Interviewer: A lone tryptophan sits in a loop beside the strands that form this site. What are we looking at?

Designer: The target is a gammaproteobacterial protein containing a photosystem II assembly factor Ycf48/Hcf136-like domain, and its partner is a 93-residue minibinder. All structures and binding effects here are computed rather than measured, and may be mistaken.

Interviewer: The target reads: MIGTGQPATLLVYGLRGNLYRSTDFGSTWEQVELNAARGALEFGLSGATLLDDGSLVIVGNGGSVIRSTDHGQTFSVFNRADRISLSAVTAAGNGDLILAGQGGVRVSAATGAELGQ

The starting binder reads: DNYYLEGVATEGGVTETIYQKISASAENITTTFHLRDKDGKEKTYTISMNFQSILKELDKEEEYFGILILTPDPKYQIVERIFKTEEAMLAYQ

Folding the sequences together gives this model.
């Protein structure tokens, strides 16, 4: 945004599971506290997508799925039981996620949970 | 030294990808996307952010890191990745 335009929030994510947020276009950063077991803090974050409802999802190694429904203010952390390393995520178009990584492609709920019974 | 940016912007199923080479000494990153909405109207989005502040986080990454840009309108989905080498950026594709 060059001197004008709408406010934006930047989220920087990377390999040690750290997540940083800036609301001043990188002039200052704050680390986002993830409310998760210690394992989530040790795994890299590798892919992100935005969903049609304005929520966002970030995925990473160890089966981590990190979700915010409040525009990046707070996050929930879900560790998939299969612990597959995830490299990419996209919306399935119905609120579900398409997750890619070790072991191929699969569909999950918006939270990262397995679908079905 | 140089860094290599991939930026992907999506609106309503229409996607634009850009690639930029960024000097390690640059104060800011500025990226511009030209998207055409479902009515055929062109829209331009320009994002500028402080690069030196971002570089302070890069010593924690081995190949690249990602930037998710959250605009007030969720239909505009912008994701950027910054790579330490051009080879890493091309291999990611």
């Amino acid at each position: 945004m060059i001197g004008t335009g709408q406010p934006a929030t930047l989220l920087v994510y990377g390999l040690r599971g750290n997540l940083y947020r800036s609301t001043d276009f990188g002039s200052t950063w704050e680390q986002v506290e993830l409310n998760a077991a210690r394992g989530a803090l040790e795994f890299g974050l590798s892919g992100a997508t935005l969903l049609d409802d304005g929520s966002l999802v970030i995925v990473g190694n160890g089966g981590s799925v990190i979700r915010s429904t409040d525009h990046g203010q707070t996050f929930s952390v879900f560790n998939r039981a299969d612990r597959i390393s995830l490299s990419a995520v996209t919306a399935a178009g119905n609120g579900d996620l398409i997750l890619a990584g070790q072991g191929g492609v699969r569909v999950s709920a918006a939270t990262g949970a397995e679908l079905g019974q | 030294d140089n860094y290599y940016l991939e930026g992907v912007a999506t609106e309503g199923g229409v996607t634009e990808t850009i690639y930029q080479k960024i000097s390690a000494s640059a104060e800011n990153i500025t990226t511009t996307f030209h998207l055409r909405d479902k009515d055929g109207k062109e829209k331009t989005y320009t994002i500028s952010m402080n690069f030196q502040s971002i570089l302070k986080e890069l010593d924690k990454e081995e190949e690249y890191f990602g930037i998710l840009i959250l605009t007030p309108d969720p239909k505009y989905q912008i994701v950027e990745r910054i790579f330490k080498t051009e080879e890493a950026m091309l291999a990611y594709q």

How do they meet?

Designer: The binder's fifth strand pairs with the target strand spanning Thr9 to Tyr13, while its helix covers the target's Tyr20 and that tryptophan, Trp29. Every substitution is in the binder, and each round is compared with the best design so far, the template.

Interviewer: Round one changes leucine 68 to arginine and leucine 70 to asparagine. Both fifth-strand leucines touch target Leu11, Leu50 and Leu56. Would that make the binder better?

Designer: Probably not; it looks far worse. No reliable bound arrangement emerges, plausibly because charged and polar groups suit this greasy patch poorly.

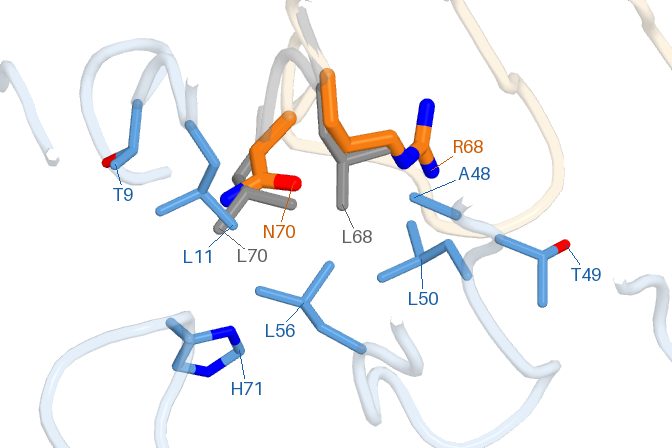
Leucine 68 to arginine and leucine 70 to asparagine near target Leu11 and Leu56, with old side chains gray, new ones orange and target residues blue. These views use one predicted model apiece and draw its polar contacts as dashes; a bond that most other predictions lack is treated as absent in the text.

Interviewer: Imagine leucine 68 to valine, isoleucine 69 to phenylalanine and proline 72 to methionine. Ile69 meets target Leu10, and loop residue Pro72 meets target Gln6 and Pro7. How would affinity compare?

Designer: Predicted affinity is roughly unchanged. Val68 keeps its backbone pairing and Phe69 its partner, though Met72 only grazes the target. Staying hydrophobic may preserve the strand's fit.

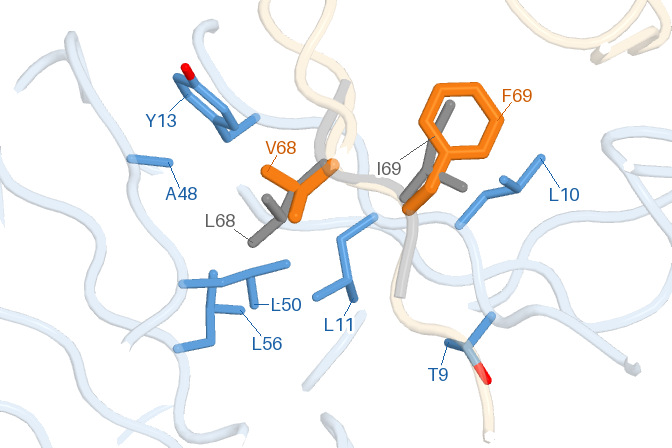
Leucine 68 to valine and isoleucine 69 to phenylalanine beside target Leu10 and Leu11.

Interviewer: Next come glycine 66 to lysine, isoleucine 67 to leucine and isoleucine 69 to valine. Gly66 pairs with target Tyr13, and Ile67 touches target Val12. Which way does binding move?

Designer: Downward, in the prediction. Lys66 touches Tyr13 without the backbone hydrogen bond, and Leu67 makes only glancing contacts, suggesting a loosened strand.

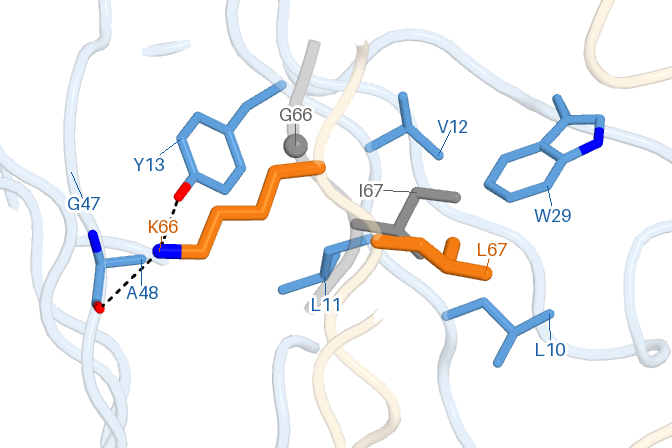
Glycine 66 to lysine and isoleucine 67 to leucine near target Val12 and Tyr13.

Interviewer: What happens with leucine 70 to valine alone, against the target's Thr9 and leucine patch?

Designer: Predicted binding stays level. Valine keeps the same contacts, so a smaller hydrophobic group seems sufficient.

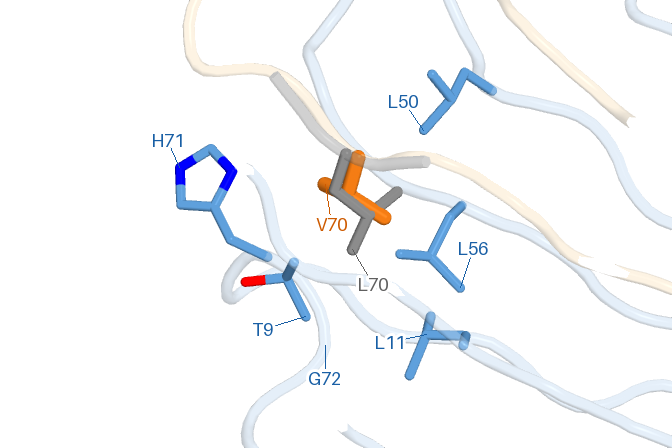
Leucine 70 to valine beside target Thr9, Leu11 and Leu56.

Interviewer: Would proline 72 to leucine and proline 74 to leucine help? These loop prolines touch target Gln6, Pro7 and Gly54.

Designer: Probably not; the design looks worse. The binder shifts, Leu74 finds no lasting partner, and contacts with target Val12, Leu15 and Ser46 drop away. The prolines may hold the loop in shape.

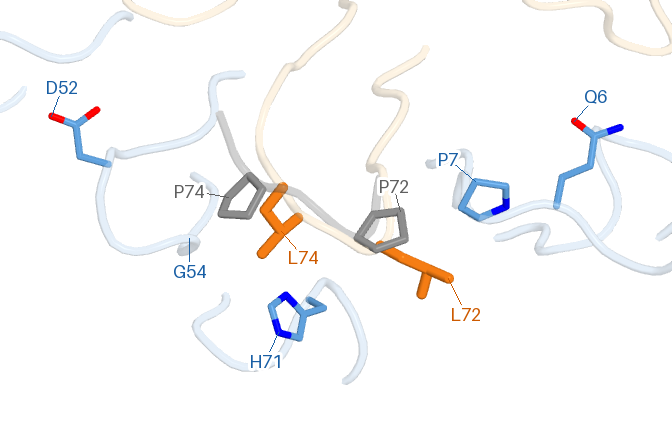
Prolines 72 and 74 to leucine near target Pro7 and Gly54.

Interviewer: Picture glutamate 57 to leucine in the helix and phenylalanine 65 to leucine in the fifth strand. The originals touch target Tyr20 and Val12, respectively. How would affinity compare?

Designer: It is predicted to be higher, and this becomes the template. Leu57 reaches target Val12, Tyr20 and Trp29, while Leu65 stays on Val12. That nonpolar surface probably prefers leucine to a charge, though neither substitution is tested alone.

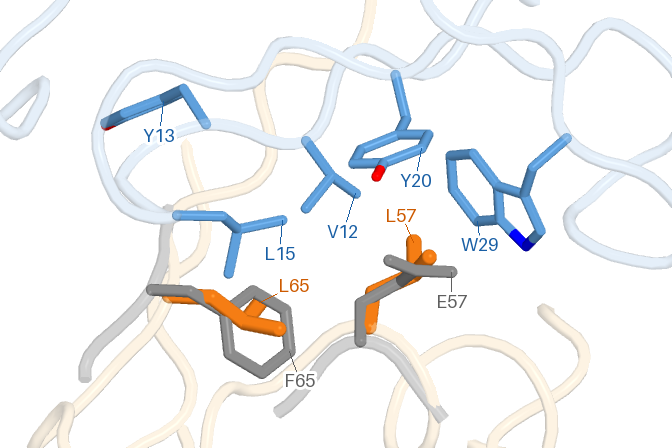
Glutamate 57 and phenylalanine 65 to leucine near target Val12, Tyr20 and Trp29.

Interviewer: Now take leucine 57 to isoleucine on that surface, with isoleucine 78 to valine, a sixth-strand position lacking steady contact. Which direction?

Designer: Upward for predicted binding, and both carry forward. Ile57 keeps the same partners and Val78 just brushes target Leu50. Binder Tyr64 and Leu68 gain contacts while others, including a salt bridge, vanish, so the cause is unclear.

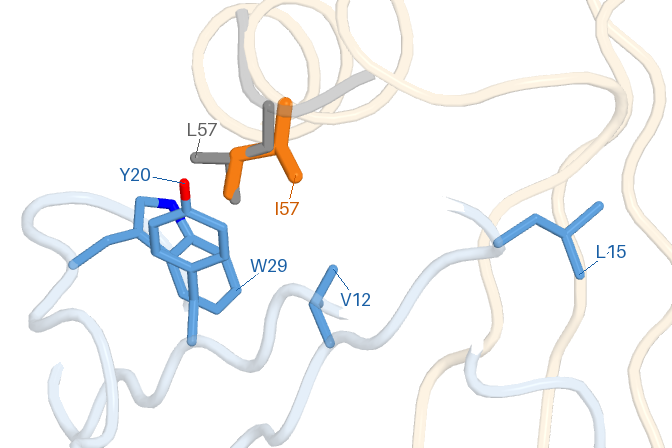
Leucine 57 to isoleucine beside target Val12, Tyr20 and Trp29.

Interviewer: What happens with isoleucine 57 to leucine, plus glycine 66 to leucine opposite target Tyr13?

Designer: Modelled binding deteriorates. Leu57 retains its partners, and Leu66 pairs with and leans on Tyr13, but binder Tyr64 and Leu68 each lose a contact. Either substitution might disturb the seating.

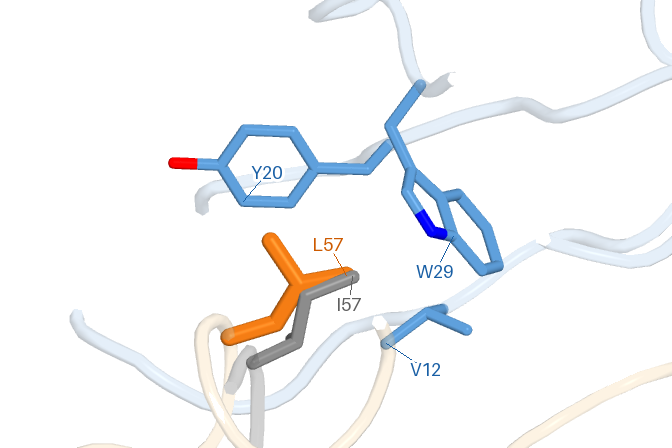
Isoleucine 57 to leucine near target Tyr20 and Trp29.

Interviewer: Would tyrosine 45 to phenylalanine, tyrosine 64 to phenylalanine and glutamine 77 to tryptophan improve things? Tyr45 has no steady partner, while Tyr64 and Gln77 hydrogen-bond to the target backbone at Ser46 and Leu51.

Designer: Probably not; it looks worse. Phe45 reaches target Ile2, and Trp77 lies against target Thr49 and Leu50, but both hydrogen bonds disappear. The added packing may not repay that loss.

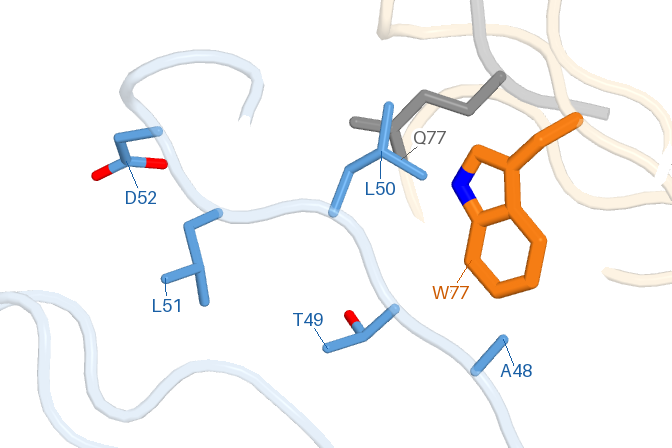
Glutamine 77 to tryptophan beside target Thr49, Leu50 and Leu51.

Interviewer: Imagine only glycine 66 to asparagine, where the backbone pairs with target Tyr13. How would affinity compare?

Designer: Computed affinity is higher, making this the template. Asn66 keeps the pairing, rests against Tyr13 and adds a hydrogen bond to its backbone. That likely outweighs the packing binder Leu68 loses.

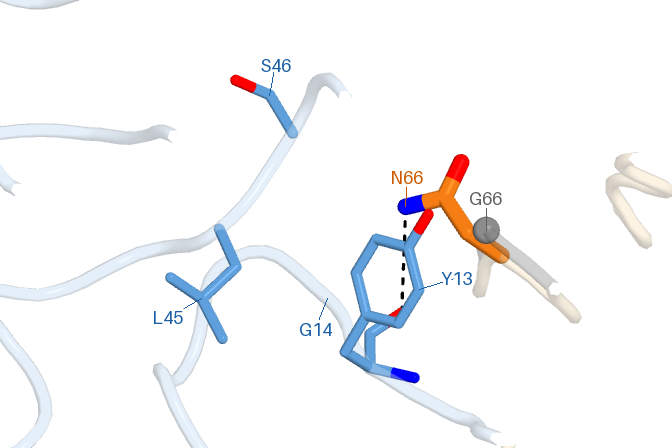
Glycine 66 to asparagine near target Tyr13 and Gly14.

Interviewer: This round has methionine 49 to phenylalanine, glutamate 61 to tyrosine and proline 72 to arginine. On the target, the originals touch Leu10, the Gly14 to Arg16 loop, and Pro7, respectively. Which way does binding go?

Designer: No change is predicted. Phe49 adds target Phe25, Tyr61 bonds to target Asn18's backbone, and Arg72 meets target Gln6 and His71. Binder Ile57 leaves target Val12, so gains and losses may cancel.

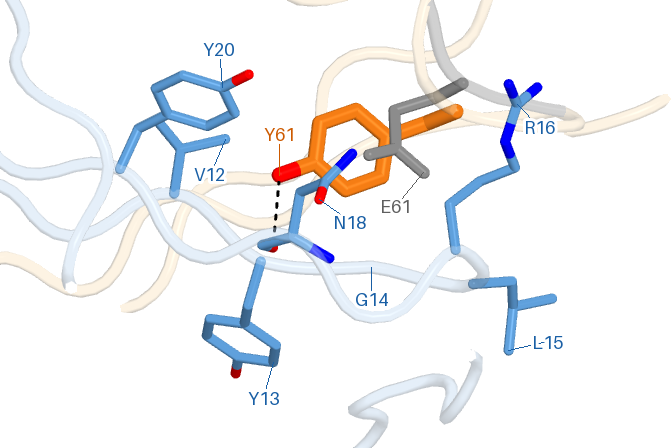
Glutamate 61 to tyrosine near target Gly14, Arg16 and Asn18.

Interviewer: What happens with isoleucine 47 to valine, leucine 70 to valine and tyrosine 76 to leucine? Leu70 sits on the leucine patch, while the others skim target Gly3 and Leu50.

Designer: Binding is expected to improve, and all three join the template. Val47 and Leu76 contact little, but binder Leu68 regains target Ala48 and Leu50, and binder Pro74 reaches Leu50 too. Val70 alone looks neutral on the starting design, so the benefit may lie in the other substitutions or the combination.

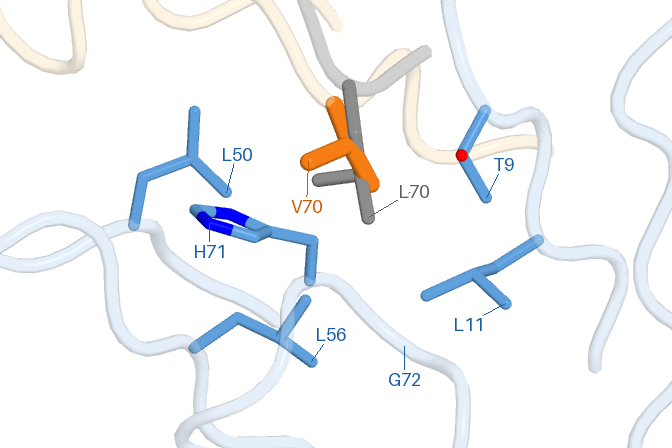
Leucine 70 to valine near target Thr9, Leu11 and Leu56.

Interviewer: Would glutamate 62 to glutamine and valine 70 to isoleucine help? Loop residue Glu62 touches target Arg16, and Val70 touches target Thr9, Leu11 and Leu56.

Designer: Probably not; this looks worse. Gln62 moves to target Leu15 and Ile70 keeps its partners, but binder Leu68 and Pro74 leave target Leu50. Extra bulk or the lost charge near Arg16 could be responsible.

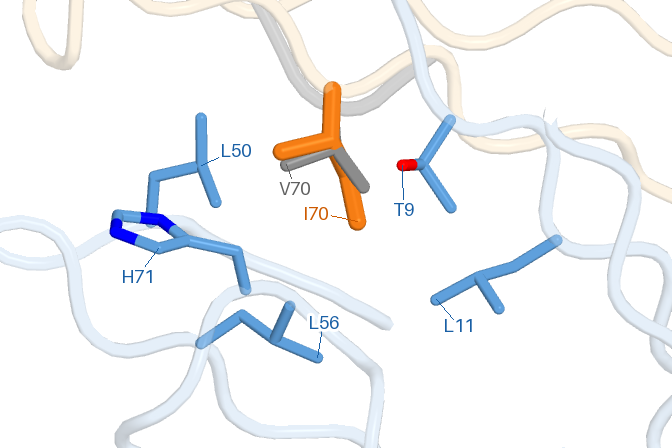
Valine 70 to isoleucine beside target Leu11, Leu50 and Leu56.

Interviewer: Suppose the only difference is valine 79 to isoleucine, where the sixth strand grazes target Tyr13. How would affinity compare?

Designer: It is comparable in the prediction. Ile79 meets target Ala48, apparently too small an addition to matter, and the template stands.

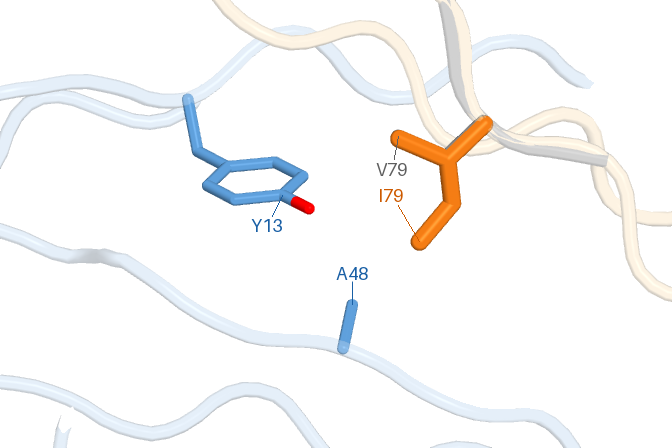
Valine 79 to isoleucine near target Tyr13 and Ala48.

Interviewer: Consider isoleucine 57 to valine and proline 74 to isoleucine. Ile57 covers target Tyr20 and Trp29, and Pro74 covers target Leu50, Leu51 and Asp52. Which direction?

Designer: Predicted binding goes down. Val57 keeps both aromatic partners, but Ile74 retains only Asp52, and binder Leu68 loses Leu50. Again, proline may position this loop.

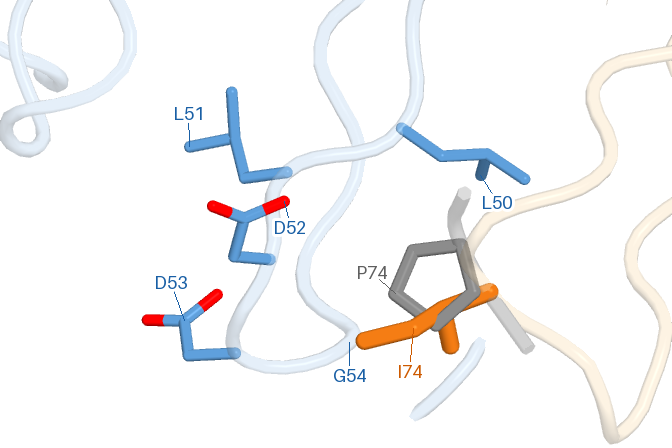
Proline 74 to isoleucine beside target Leu50, Leu51 and Asp52.

Interviewer: What happens with asparagine 66 to valine and leucine 68 to tyrosine? Asn66 bonds to target Tyr13, and Leu68 touches target Leu11, Ala48 and Leu50.

Designer: Computed binding weakens. Backbone pairing survives, but Val66 lacks asparagine's extra hydrogen bond. Tyr68 bonds to Leu50's backbone yet gives up packing against Leu11. Either loss could matter.

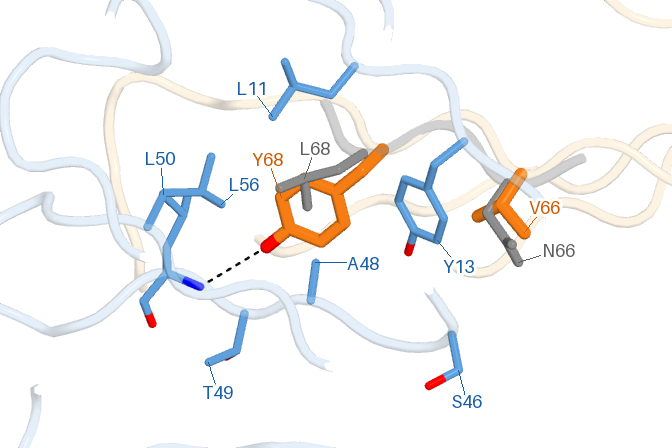
Asparagine 66 to valine and leucine 68 to tyrosine near target Leu11, Tyr13 and Leu50.

Interviewer: Which design ranks highest overall?

Designer: The one from round twelve, carrying Val47, Ile57, Leu65, Asn66, Val70, Leu76 and Val78. It ranks far above the start, with a confidently predicted interface.

Its sequence is: DNYYLEGVATEGGVTETIYQKISASAENITTTFHLRDKDGKEKTYTVSMNFQSILKILDKEEEYLNILIVTPDPKLQVVERIFKTEEAMLAYQ

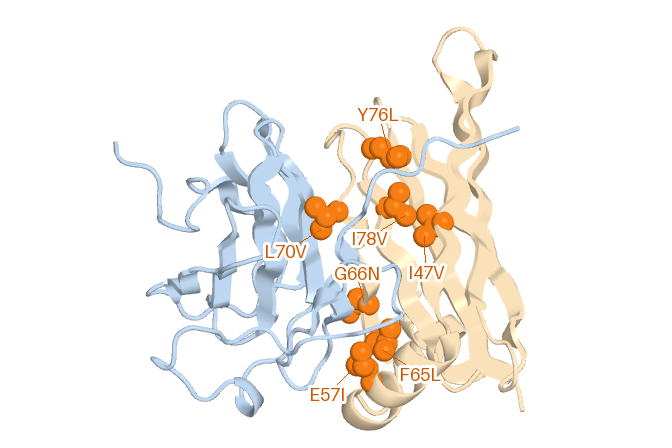
The final complex, with the target pale blue, the binder pale orange and side chains that differ from the start as orange spheres.

Interviewer: So what does this target want from a binder?

Designer: The predictions favor a strand whose positions 66, 68 and 70 pair with target Tyr13, Leu11 and Thr9. They prefer asparagine at 66 for its extra hydrogen bond, and modest hydrophobic side chains, Leu68 and Val70, on the leucine patch. In the helix, they favor Ile57 against target Tyr20 and Trp29.

They also favor keeping the binder's Pro74, Tyr64 and Gln77, and avoiding lysine, leucine or valine at 66, although those lessons come from grouped substitutions. Their strongest warning is against putting charged and polar side chains at 68 and 70 together.